Interviewer: What chemical problem does this site pose for a binder?

Designer: It is mixed ground. Greasy leucine, isoleucine and tryptophan side chains lie among glutamates and arginines on neighbouring strands, and loops rich in glycine run along the edge. A binder has to cover the greasy patches while giving each nearby charge a suitable partner. Exposed backbone in the loops offers further hydrogen bonds.

Interviewer: The target is a DUF3024 domain-containing protein from Vibrio, and the binder is an antibody Fv, numbered sequentially along each chain.
Target sequence: MPFSKFEHARYNKMLNTFIEELRPPANIRHELDIEGELTNQTIEIRESIARWDRPTEKQYRSVAKITYVRTQQCWRLYWMRASGKWEKYDAFYHLEQALEAVRKDQYGCFWG
Starting VH and VL: VH: EVQLVESGGGLVQPGGSLRLSCAASGFTIIVNNMHWVRQAPGKGLEWVAGIRLLIGRTYYADSVKGRFTISADTSKNTAYLQMNSLRAEDTAVYYCARRGDFQRNDFGYWGQGTLVTVSS VL: DIQMTQSPSSLSASVGDRVTITCRASQDDEYDLAWYQQKPGKAPKLLISWEDKLLSGVPSRFSGSGSGTDFTLTISSLQPEDFATYYCQQSLGLPYTFGQGTKVEIK

Predicted starting complex, target first:
């Protein structure tokens, strides 16, 4: 069952606030920035990086995926392995907890 | 061409301090992760510390936590390792290293290394 | 922490020999293993990254394989310039850990 319009707006606001806290200063965003997108019941967080050899082109690095599982009423957090596969990190009852785990990055899975 | 050049190694007494530098060229350090990896004489490789400047996050091996501080100066495109309370077991060649291309957690670029000797 | 166990710790081989070095991770580390070559007095050099991808400028005689916890570096026809110590490294997460190394000596 997809998010209601109210649920989508609520979670999108939380995501945007979180992303703004992490974004680099405006003067370096052309080289490196952080983006978040809520699609259906999944949040994806990624870095956008200018190519060192072609600075007008961007590469994207997947950082985290957070999926709401309505039947279990939890948010499942995943991180991106070097192989390009999503690996389960943990599950949380509240989105705030999943976002905080990404911010803290205790094990270096997201930013390290 | 990506280049990393370490400096600041030398002989120091136990309990002393040194600051290592890693000057980077061919890329901007703020858009990448910078790391220090050390190798004791005749021994293998040990990851020591890493920094993700974008988010201000630093990471340390347990063996150096509380004694070493990794930092960087983006205006000089240089990373640093401040080593305090040095011990004999910290004797090693210290390499700075950059992670490989995007989406990889390996070290694709290494400096030549700088020797730190901790001896009475 | 993920422990990396390499074997053998050293070996001697002749030019032209096929050489294999193995690395076992203490946890499942599919597609997140790297291999390095280090010559005396030099920094390590990355040879193989995830999914056994050979880095640019690395001779095709080097190959990597494996899955789960067991990984192999193969040199199909050993050359005199391949005298070095080889390390595996897990890149699943911090702390990054290396195998203890395998010294390859040419007879």
């Amino acid at each position: 069952m997809p998010f209601s319009k109210f649920e989508h707006a609520r979670y999108n606001k939380m995501l945007n606030t979180f992303i703004e806290e992490l974004r680099p200063p405006a003067n370096i965003r052309h080289e490196l920035d952080i983006e978040g997108e809520l699609t259906n019941q999944t949040i994806e967080i990624r870095e956008s990086i200018a190519r060192w050899d072609r600075p007008t082109e961007k590469q994207y690095r997947s950082v985290a995926k957070i999926t709401y599982v309505r039947t279990q009423q939890c948010w499942r957090l995943y991180w991106m392995r070097a192989s390009g596969k999503w690996e389960k990190y943990d599950a949380f009852y509240h989105l705030e907890q999943a976002l905080e785990a990404v911010r803290k990055d205790q094990y270096g899975c997201f930013w390290g | 061409e990506v280049q990393l050049v370490e400096s600041g190694g030398g002989l120091v007494q136990p309990g002393g301090s040194l600051r290592l530098s890693c000057a980077a060229s061919g890329f901007t350090i703020i858009v990448n992760n910078m790391h220090w990896v050390r190798q004791a004489p005749g021994k293998g490789l040990e990851w020591v510390a890493g920094i993700r400047l974008l988010i201000g996050r630093t990471y340390y091996a347990d063996s150096v936590k509380g004694r070493f501080t990794i930092s960087a100066d983006t205006s000089k495109n240089t990373a640093y390792l401040q080593m305090n309370s040095l011990r004999a077991e910290d004797t090693a060649v210290y390499y700075c290293a950059r992670r490989g291309d995007f989406q990889r957690n390996d070290f694709g670029y290494w400096g030549q290394g700088t020797l730190v000797t901790v001896s009475s | 922490d993920i422990q990396m166990t390499q074997s053998p710790s050293s070996l001697s081989a002749s030019v032209g020999d096929r050489v294999t070095i193995t690395c076992r991770a203490s946890q499942d580390d599919e597609y997140d293993l790297a291999w390095y070559q280090q010559k005396p007095g030099k920094a390590p050099k990355l040879l193989i990254s995830w999914e056994d991808k050979l880095l640019s400028g690395v001779p095709s005689r080097f190959s990597g394989s494996g899955s789960g916890t067991d990984f192999t570096l193969t040199i199909s026809s050993l050359q005199p310039e391949d005298f070095a110590t080889y390390y595996c490294q897990q890149s699943l997460g911090l702390p990054y850990t290396f195998g203890q190394g395998t010294k390859v000596e040419i007879k």
How firm is the evidence?

Designer: It is all computational: the structures are predicted, the binding outcomes are inferred from them, and nothing has been measured. The starting design has no pose the prediction trusts, so its contacts are unknown.

Interviewer: The first step is VL S91D, in CDR-L3. Is this variant predicted to strengthen or weaken binding to the target?

Designer: Neither; predicted binding stays about the same, and the starting design remains the best design so far. The substitution swaps a small polar side chain for a negatively charged one. Neither version has a reliable pose, so the contacts can't say why the charge makes no difference.

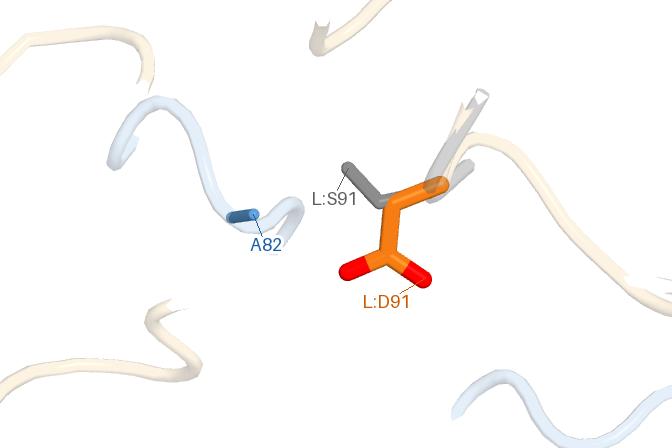
Close-up of VL S91D, with the old side chain in gray, the new one in orange and the target's Ala82 in blue. Dashes in these pictures mark polar contacts in a single prediction; some don't hold up in repeat predictions, and the text doesn't count them.

Interviewer: Next, VH R104N in CDR-H3 together with VL D29I in CDR-L1. Statement: this pair would impair recognition of the target. True?

Designer: True, recognition is predicted to be impaired, so neither substitution is kept. VH loses a positive charge and VL a negative one, the latter replaced by a greasy side chain. With no dependable pose before or after, the harm can't be assigned to either.

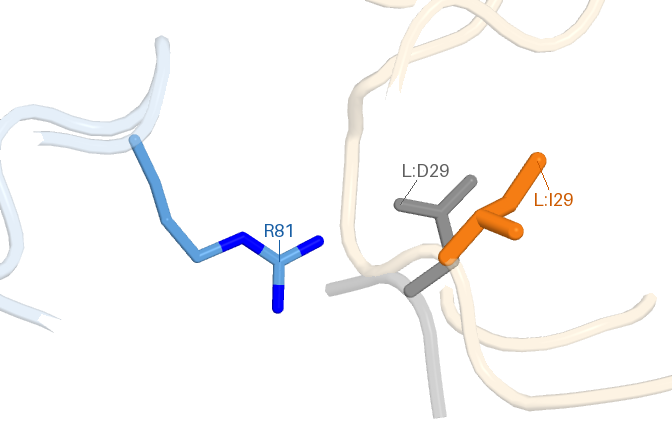
Close-up of VL D29I, with the target's Arg81 drawn.

Interviewer: Another pair on the starting design: VH R99Y in CDR-H3 and VL D29P in CDR-L1. What's the predicted binding verdict?

Designer: Unfavorable: weaker predicted binding, and the starting design stands. Arg99 gives up its charge for an aromatic ring, while Asp29 gives up its own for proline, which also stiffens the backbone. The pose is again uncertain on both sides, so the two effects can't be separated.

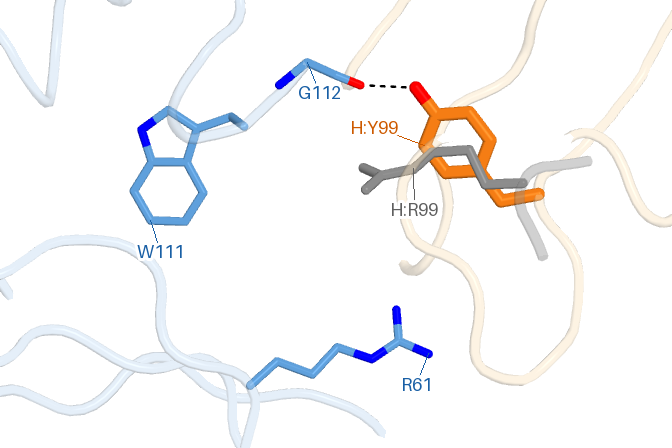
Close-up of VH R99Y, with the target's Arg61, Trp111 and Gly112 drawn.

Interviewer: Now VH I55M in CDR-H2 with VL Y31R in CDR-L1. Does this variant weaken or strengthen the predicted association of the binder with the target?

Designer: It does neither, and the pair is not carried forward. I55M trades one greasy side chain for a more flexible one; Y31R replaces an aromatic ring with a positive charge. No trustworthy contacts exist for either version, so a gain and a loss could be cancelling unseen.

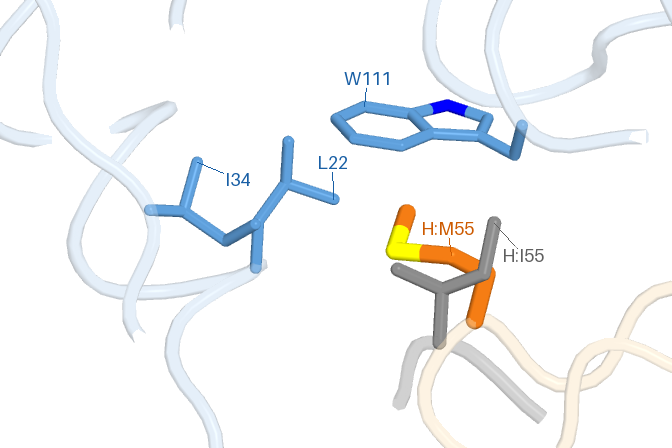
Close-up of VH I55M, with the target's Leu22, Ile34 and Trp111 drawn.

Interviewer: VH L54S, alone, in CDR-H2. Answer with up, down, or flat: how does it affect predicted binding?

Designer: Up, by a large margin, and it becomes the best design so far. Leu54 has no reliable pose to compare with, but Ser54 is modelled against the target's Leu32. A plausible inference is that a smaller, polar side chain suits this spot, where greasy Leu32 has the charged Glu47 nearby, better than bulky leucine does.

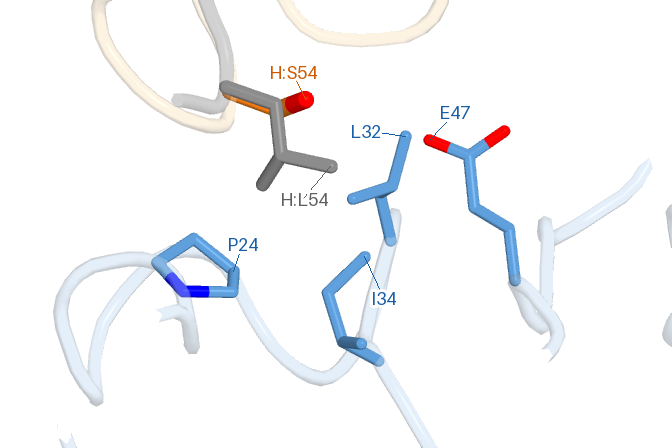
Close-up of VH L54S, with the target's Pro24, Leu32, Ile34 and Glu47 drawn.

Interviewer: Building on Ser54, the next step joins VH N33S in CDR-H1 with VL L92I in CDR-L3. True or false: the pair would cost the binder some of its predicted binding.

Designer: False; it gains predicted binding, and both substitutions are kept. The gain comes despite an apparent loss: the Asn33 side chain hydrogen-bonds to the backbone of the target's Trp111 and Gly112, whereas Ser33 only grazes them. In VL, Ile92 covers the target's Trp79 much as Leu92 does. Elsewhere, VH Thr28 now rests on Glu31 and VH Phe102 on Arg61. Those new contacts may outweigh the lost hydrogen bonds, but the pair can't be split.

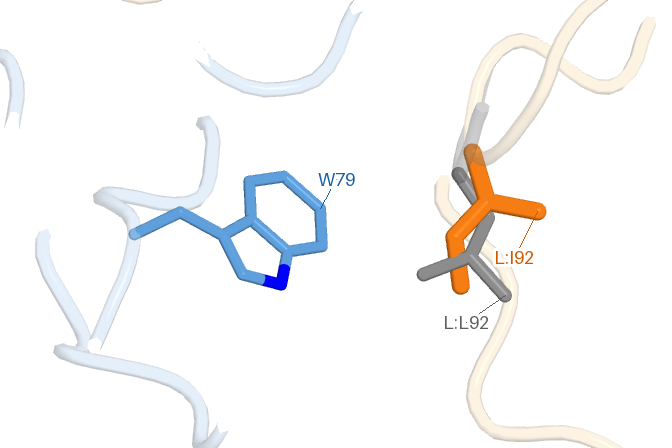
Close-up of VL L92I, with the target's Trp79 drawn.

Interviewer: VL D29V, alone, in CDR-L1. Is this variant predicted to strengthen or weaken binding?

Designer: It is predicted to weaken it, so Asp29 stays. Neither Asp29 nor Val29 holds a steady contact with the target. The visible change is next door, where VL Glu30 loses its backbone hydrogen bond to the target's Arg81 and its salt bridge with Lys85. One inference is that a negative charge at position 29 helps near these positive residues, even without a direct contact.

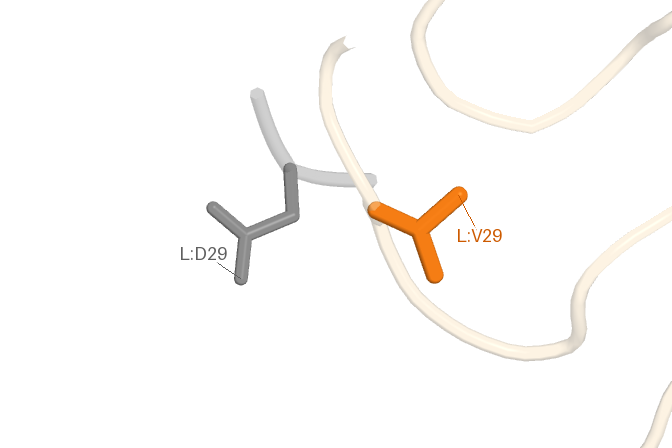
Close-up of VL D29V, with no target residue close enough to be drawn.

Interviewer: VH S33G in CDR-H1 with VL Y31N in CDR-L1. Statement: this pair would impair recognition of the target. True?

Designer: True, recognition is predicted to be impaired, and the best design so far is unchanged. Ser33's light touch on Trp111 and Gly112 vanishes with glycine, which has no side chain. Tyr31 makes a backbone hydrogen bond to the target's Arg81, while Asn31 merely comes near it. New contacts do form, from VH Arg99 to Gly112 and from VL Asp29 and Glu51 to Arg81 and Ser83, but they evidently don't compensate. Which substitution does more harm is unresolved.

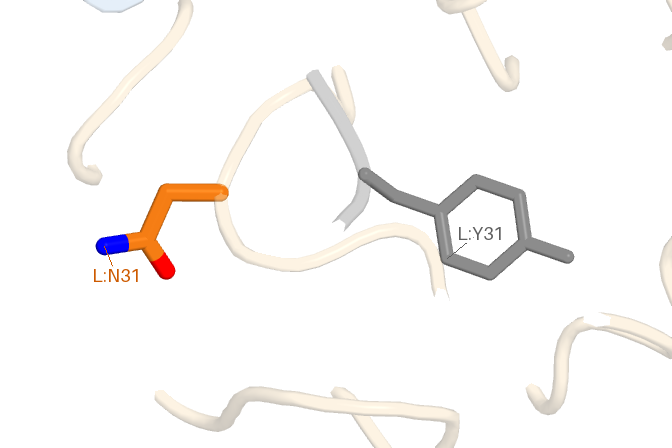
Close-up of VL Y31N, with the old binder laid onto the new pose and no target residue close enough to be drawn.

Interviewer: Two neighbours in CDR-H3 change together: VH F102L and VH Q103L. What's the predicted verdict?

Designer: Unfavorable: much weaker predicted binding, and neither is kept. Phe102 lies against the target's Gln59 and Arg61; Leu102 moves to Ile49 instead. Leu103 still sits on Arg61, as Gln103 does. In CDR-H1, Thr28 loses its contacts with Glu31, including a hydrogen bond, and Val31 loses Ile49. The likely reason is that two greasy leucines replace an aromatic ring and a polar side chain on a polar, charged stretch, though the pair doesn't show which matters more.

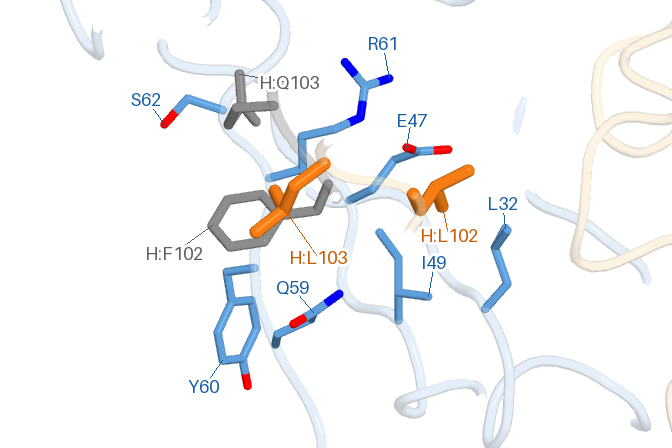
Close-up of VH F102L/Q103L, with the target's Leu32, Glu47, Ile49, Gln59, Tyr60, Arg61 and Ser62 drawn.

Interviewer: VH R52Y in CDR-H2 with VL Y31G in CDR-L1. Does this variant weaken or strengthen the predicted association?

Designer: It weakens it severely, and the pair is dropped. Arg52 is busy: it forms a salt bridge with the target's Glu47, lies over Trp111 and hydrogen-bonds to that residue's backbone, all while tolerating the like charge of Arg61. Tyr31 contributes its backbone hydrogen bond to Arg81. The variant has no reliable pose at all. Tyrosine can't supply the positive charge that Glu47 pairs with, but Y31G changes too, so the blame remains shared.

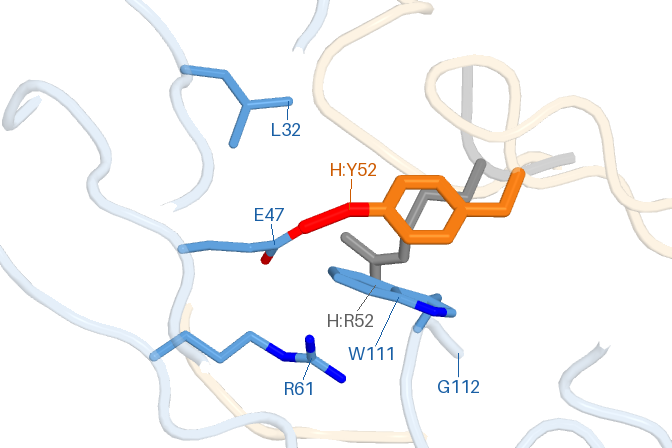
Close-up of VH R52Y, with the target's Leu32, Glu47, Arg61, Trp111 and Gly112 drawn.

Interviewer: VH R99S, alone, in CDR-H3. Up, down, or flat for predicted binding?

Designer: Down, so Arg99 remains. Its contact is slight, a brush against the target's Gly112, and Ser99 loses even that. VH Val31 also comes away from Leu32. Serine is shorter and uncharged, which probably explains the lost reach, but so small a contact doesn't fully account for the result.

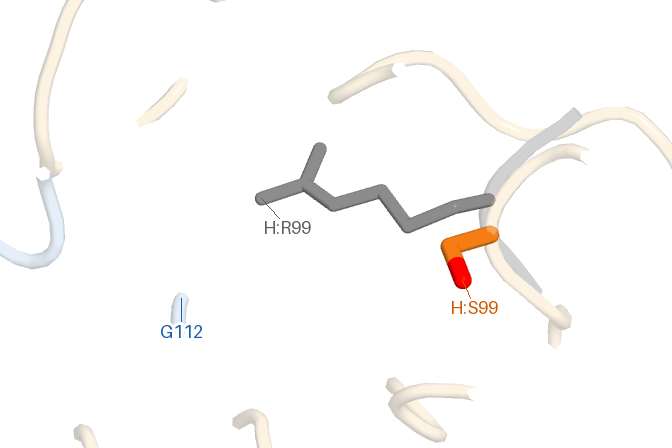
Close-up of VH R99S, with the target's Gly112 drawn.

Interviewer: Two VL substitutions on the same best design: E30D in CDR-L1 and I92T in CDR-L3. True or false: they would cost the binder some of its predicted binding.

Designer: False; predicted binding improves, and both are carried forward. Asp30 keeps the backbone hydrogen bond and the salt bridge to the target's Arg81 but gives up the one to Lys85, and its charge still sits near the like charge of Glu87. Thr92 stays against Trp79, as Ile92 does. The contacts show no clear source for the gain, and the pair doesn't reveal which substitution brings it.

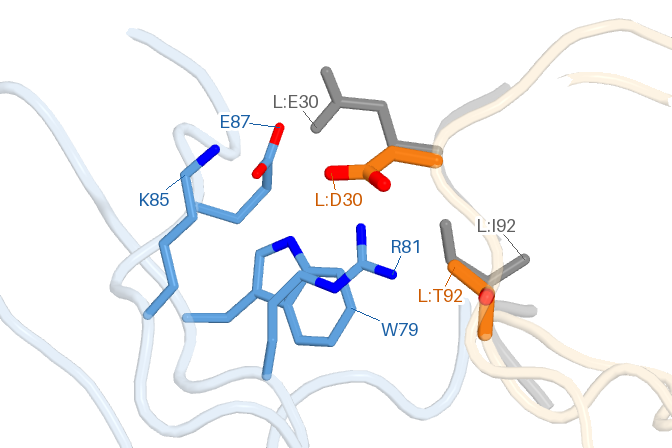
Close-up of VL E30D/I92T, with the target's Trp79, Arg81, Lys85 and Glu87 drawn.

Interviewer: VH R52Y returns, this time alone and on the improved design. Is it predicted to strengthen or weaken binding?

Designer: It is predicted to weaken it greatly, so Arg52 stays. Here Arg52 bonds to the backbone of both Trp111 and Gly112, besides its salt bridge with Glu47 and its packing on Trp111. With Tyr52 the confident pose disappears again. Because nothing else changes, this step isolates the substitution: the loss of arginine's positive charge opposite Glu47 is the likeliest reason.

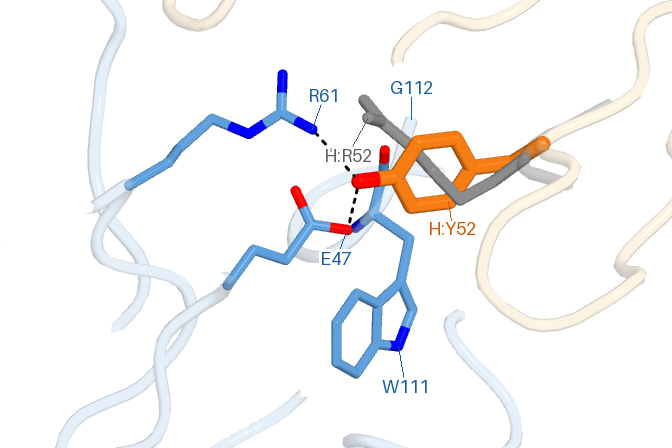
Close-up of VH R52Y made alone, with the target's Glu47, Arg61, Trp111 and Gly112 drawn.

Interviewer: VL D30T in CDR-L1 with VL G93R in CDR-L3. Statement: this pair would impair recognition of the target. True?

Designer: Not true; recognition is predicted to improve, and both become part of the best design so far. Thr30 gives up the salt bridge and backbone hydrogen bond to Arg81 but still packs against it, and it no longer sets a negative charge near Glu87. Arg93 lies on the target's Tyr107, which Gly93 only grazes. VH Gln103 and VL Tyr96 also gain hydrogen bonds to the backbone of Ser62 and Gly108. Relief from the like charges and the longer side chain at 93 are both plausible causes, but they arrive together.

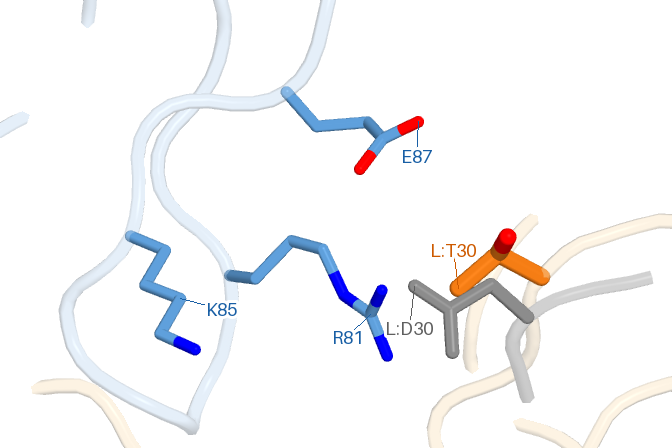
Close-up of VL D30T, with the target's Arg81, Lys85 and Glu87 drawn.

Interviewer: VH I55V in CDR-H2 with VL L94V in CDR-L3. What's the predicted binding verdict?

Designer: Favorable: stronger predicted binding, and both are kept. Val55 covers the target's Leu22, Ile34 and Trp111 just as Ile55 does. Val94 keeps its backbone-to-backbone hydrogen bond with Tyr107 and its packing there, though it leaves Gly108. VH Arg57 now packs on Trp111, VL Asp32 on Ala82, and VL Glu51 forms a salt bridge with Arg81, while VH Tyr59 loses a hydrogen bond to the backbone of Gly112. The slimmer valines may let the surroundings settle closer, but that is only an inference, and the credit is shared.

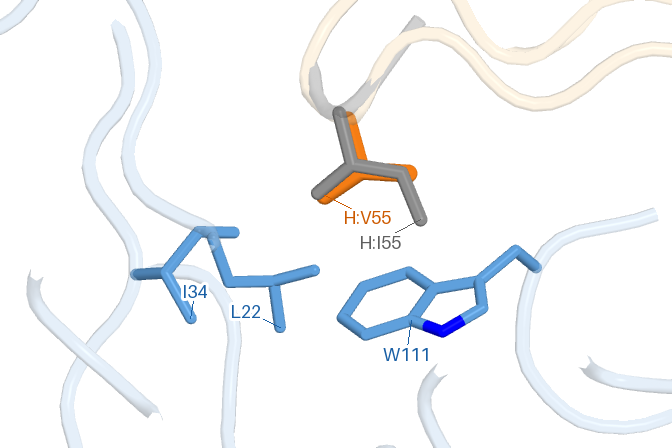
Close-up of VH I55V, with the target's Leu22, Ile34 and Trp111 drawn.

Interviewer: So which design is the overall best?

Designer: This one, with both valines. It is predicted to bind far better than the starting design, and its modelled interface is confident.
Final VH and VL: VH: EVQLVESGGGLVQPGGSLRLSCAASGFTIIVNSMHWVRQAPGKGLEWVAGIRLSVGRTYYADSVKGRFTISADTSKNTAYLQMNSLRAEDTAVYYCARRGDFQRNDFGYWGQGTLVTVSS VL: DIQMTQSPSSLSASVGDRVTITCRASQDDTYDLAWYQQKPGKAPKLLISWEDKLLSGVPSRFSGSGSGTDFTLTISSLQPEDFATYYCQQSTRVPYTFGQGTKVEIK

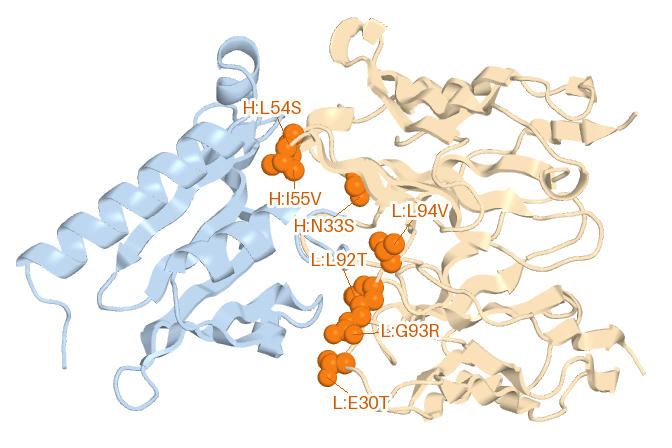
The whole final complex, with the target in pale blue, the binder in pale orange and the side chains that differ from the start as orange spheres.

Interviewer: What does this target want from a binder?

Designer: The predictions favor an arginine at VH 52 above all, to pair with Glu47 and reach the Trp111 and Gly112 backbone; tyrosine fails there both times. They favor small, polar serine over leucine at VH 54, and a compact greasy side chain at VH 55, over Leu22, Ile34 and Trp111. Valine does well there, though it was tested only alongside another substitution.

In CDR-H3, Arg99 is worth keeping, since serine alone weakens predicted binding. Phe102 and Gln103 suit the stretch from Gln59 to Ser62, and replacing both with leucine is best avoided.

Interviewer: And on the VL side?

Designer: Keep Asp29: every replacement tried there accompanies weaker predicted binding, and valine does so alone. Position 30 needs no negative charge, as uncharged threonine sits in the best design, near Arg81 and Glu87. Position 92 accepts leucine, isoleucine or threonine against Trp79. Arginine at 93 and valine at 94 look favorable beside Tyr107, but neither was tested by itself. Tyr31 meets Arg81 through its backbone, so its side chain's role remains open. Overall, the predictions favor matching the target's charges, keeping greasy contacts compact, and not placing bulky greasy side chains where the surface is polar.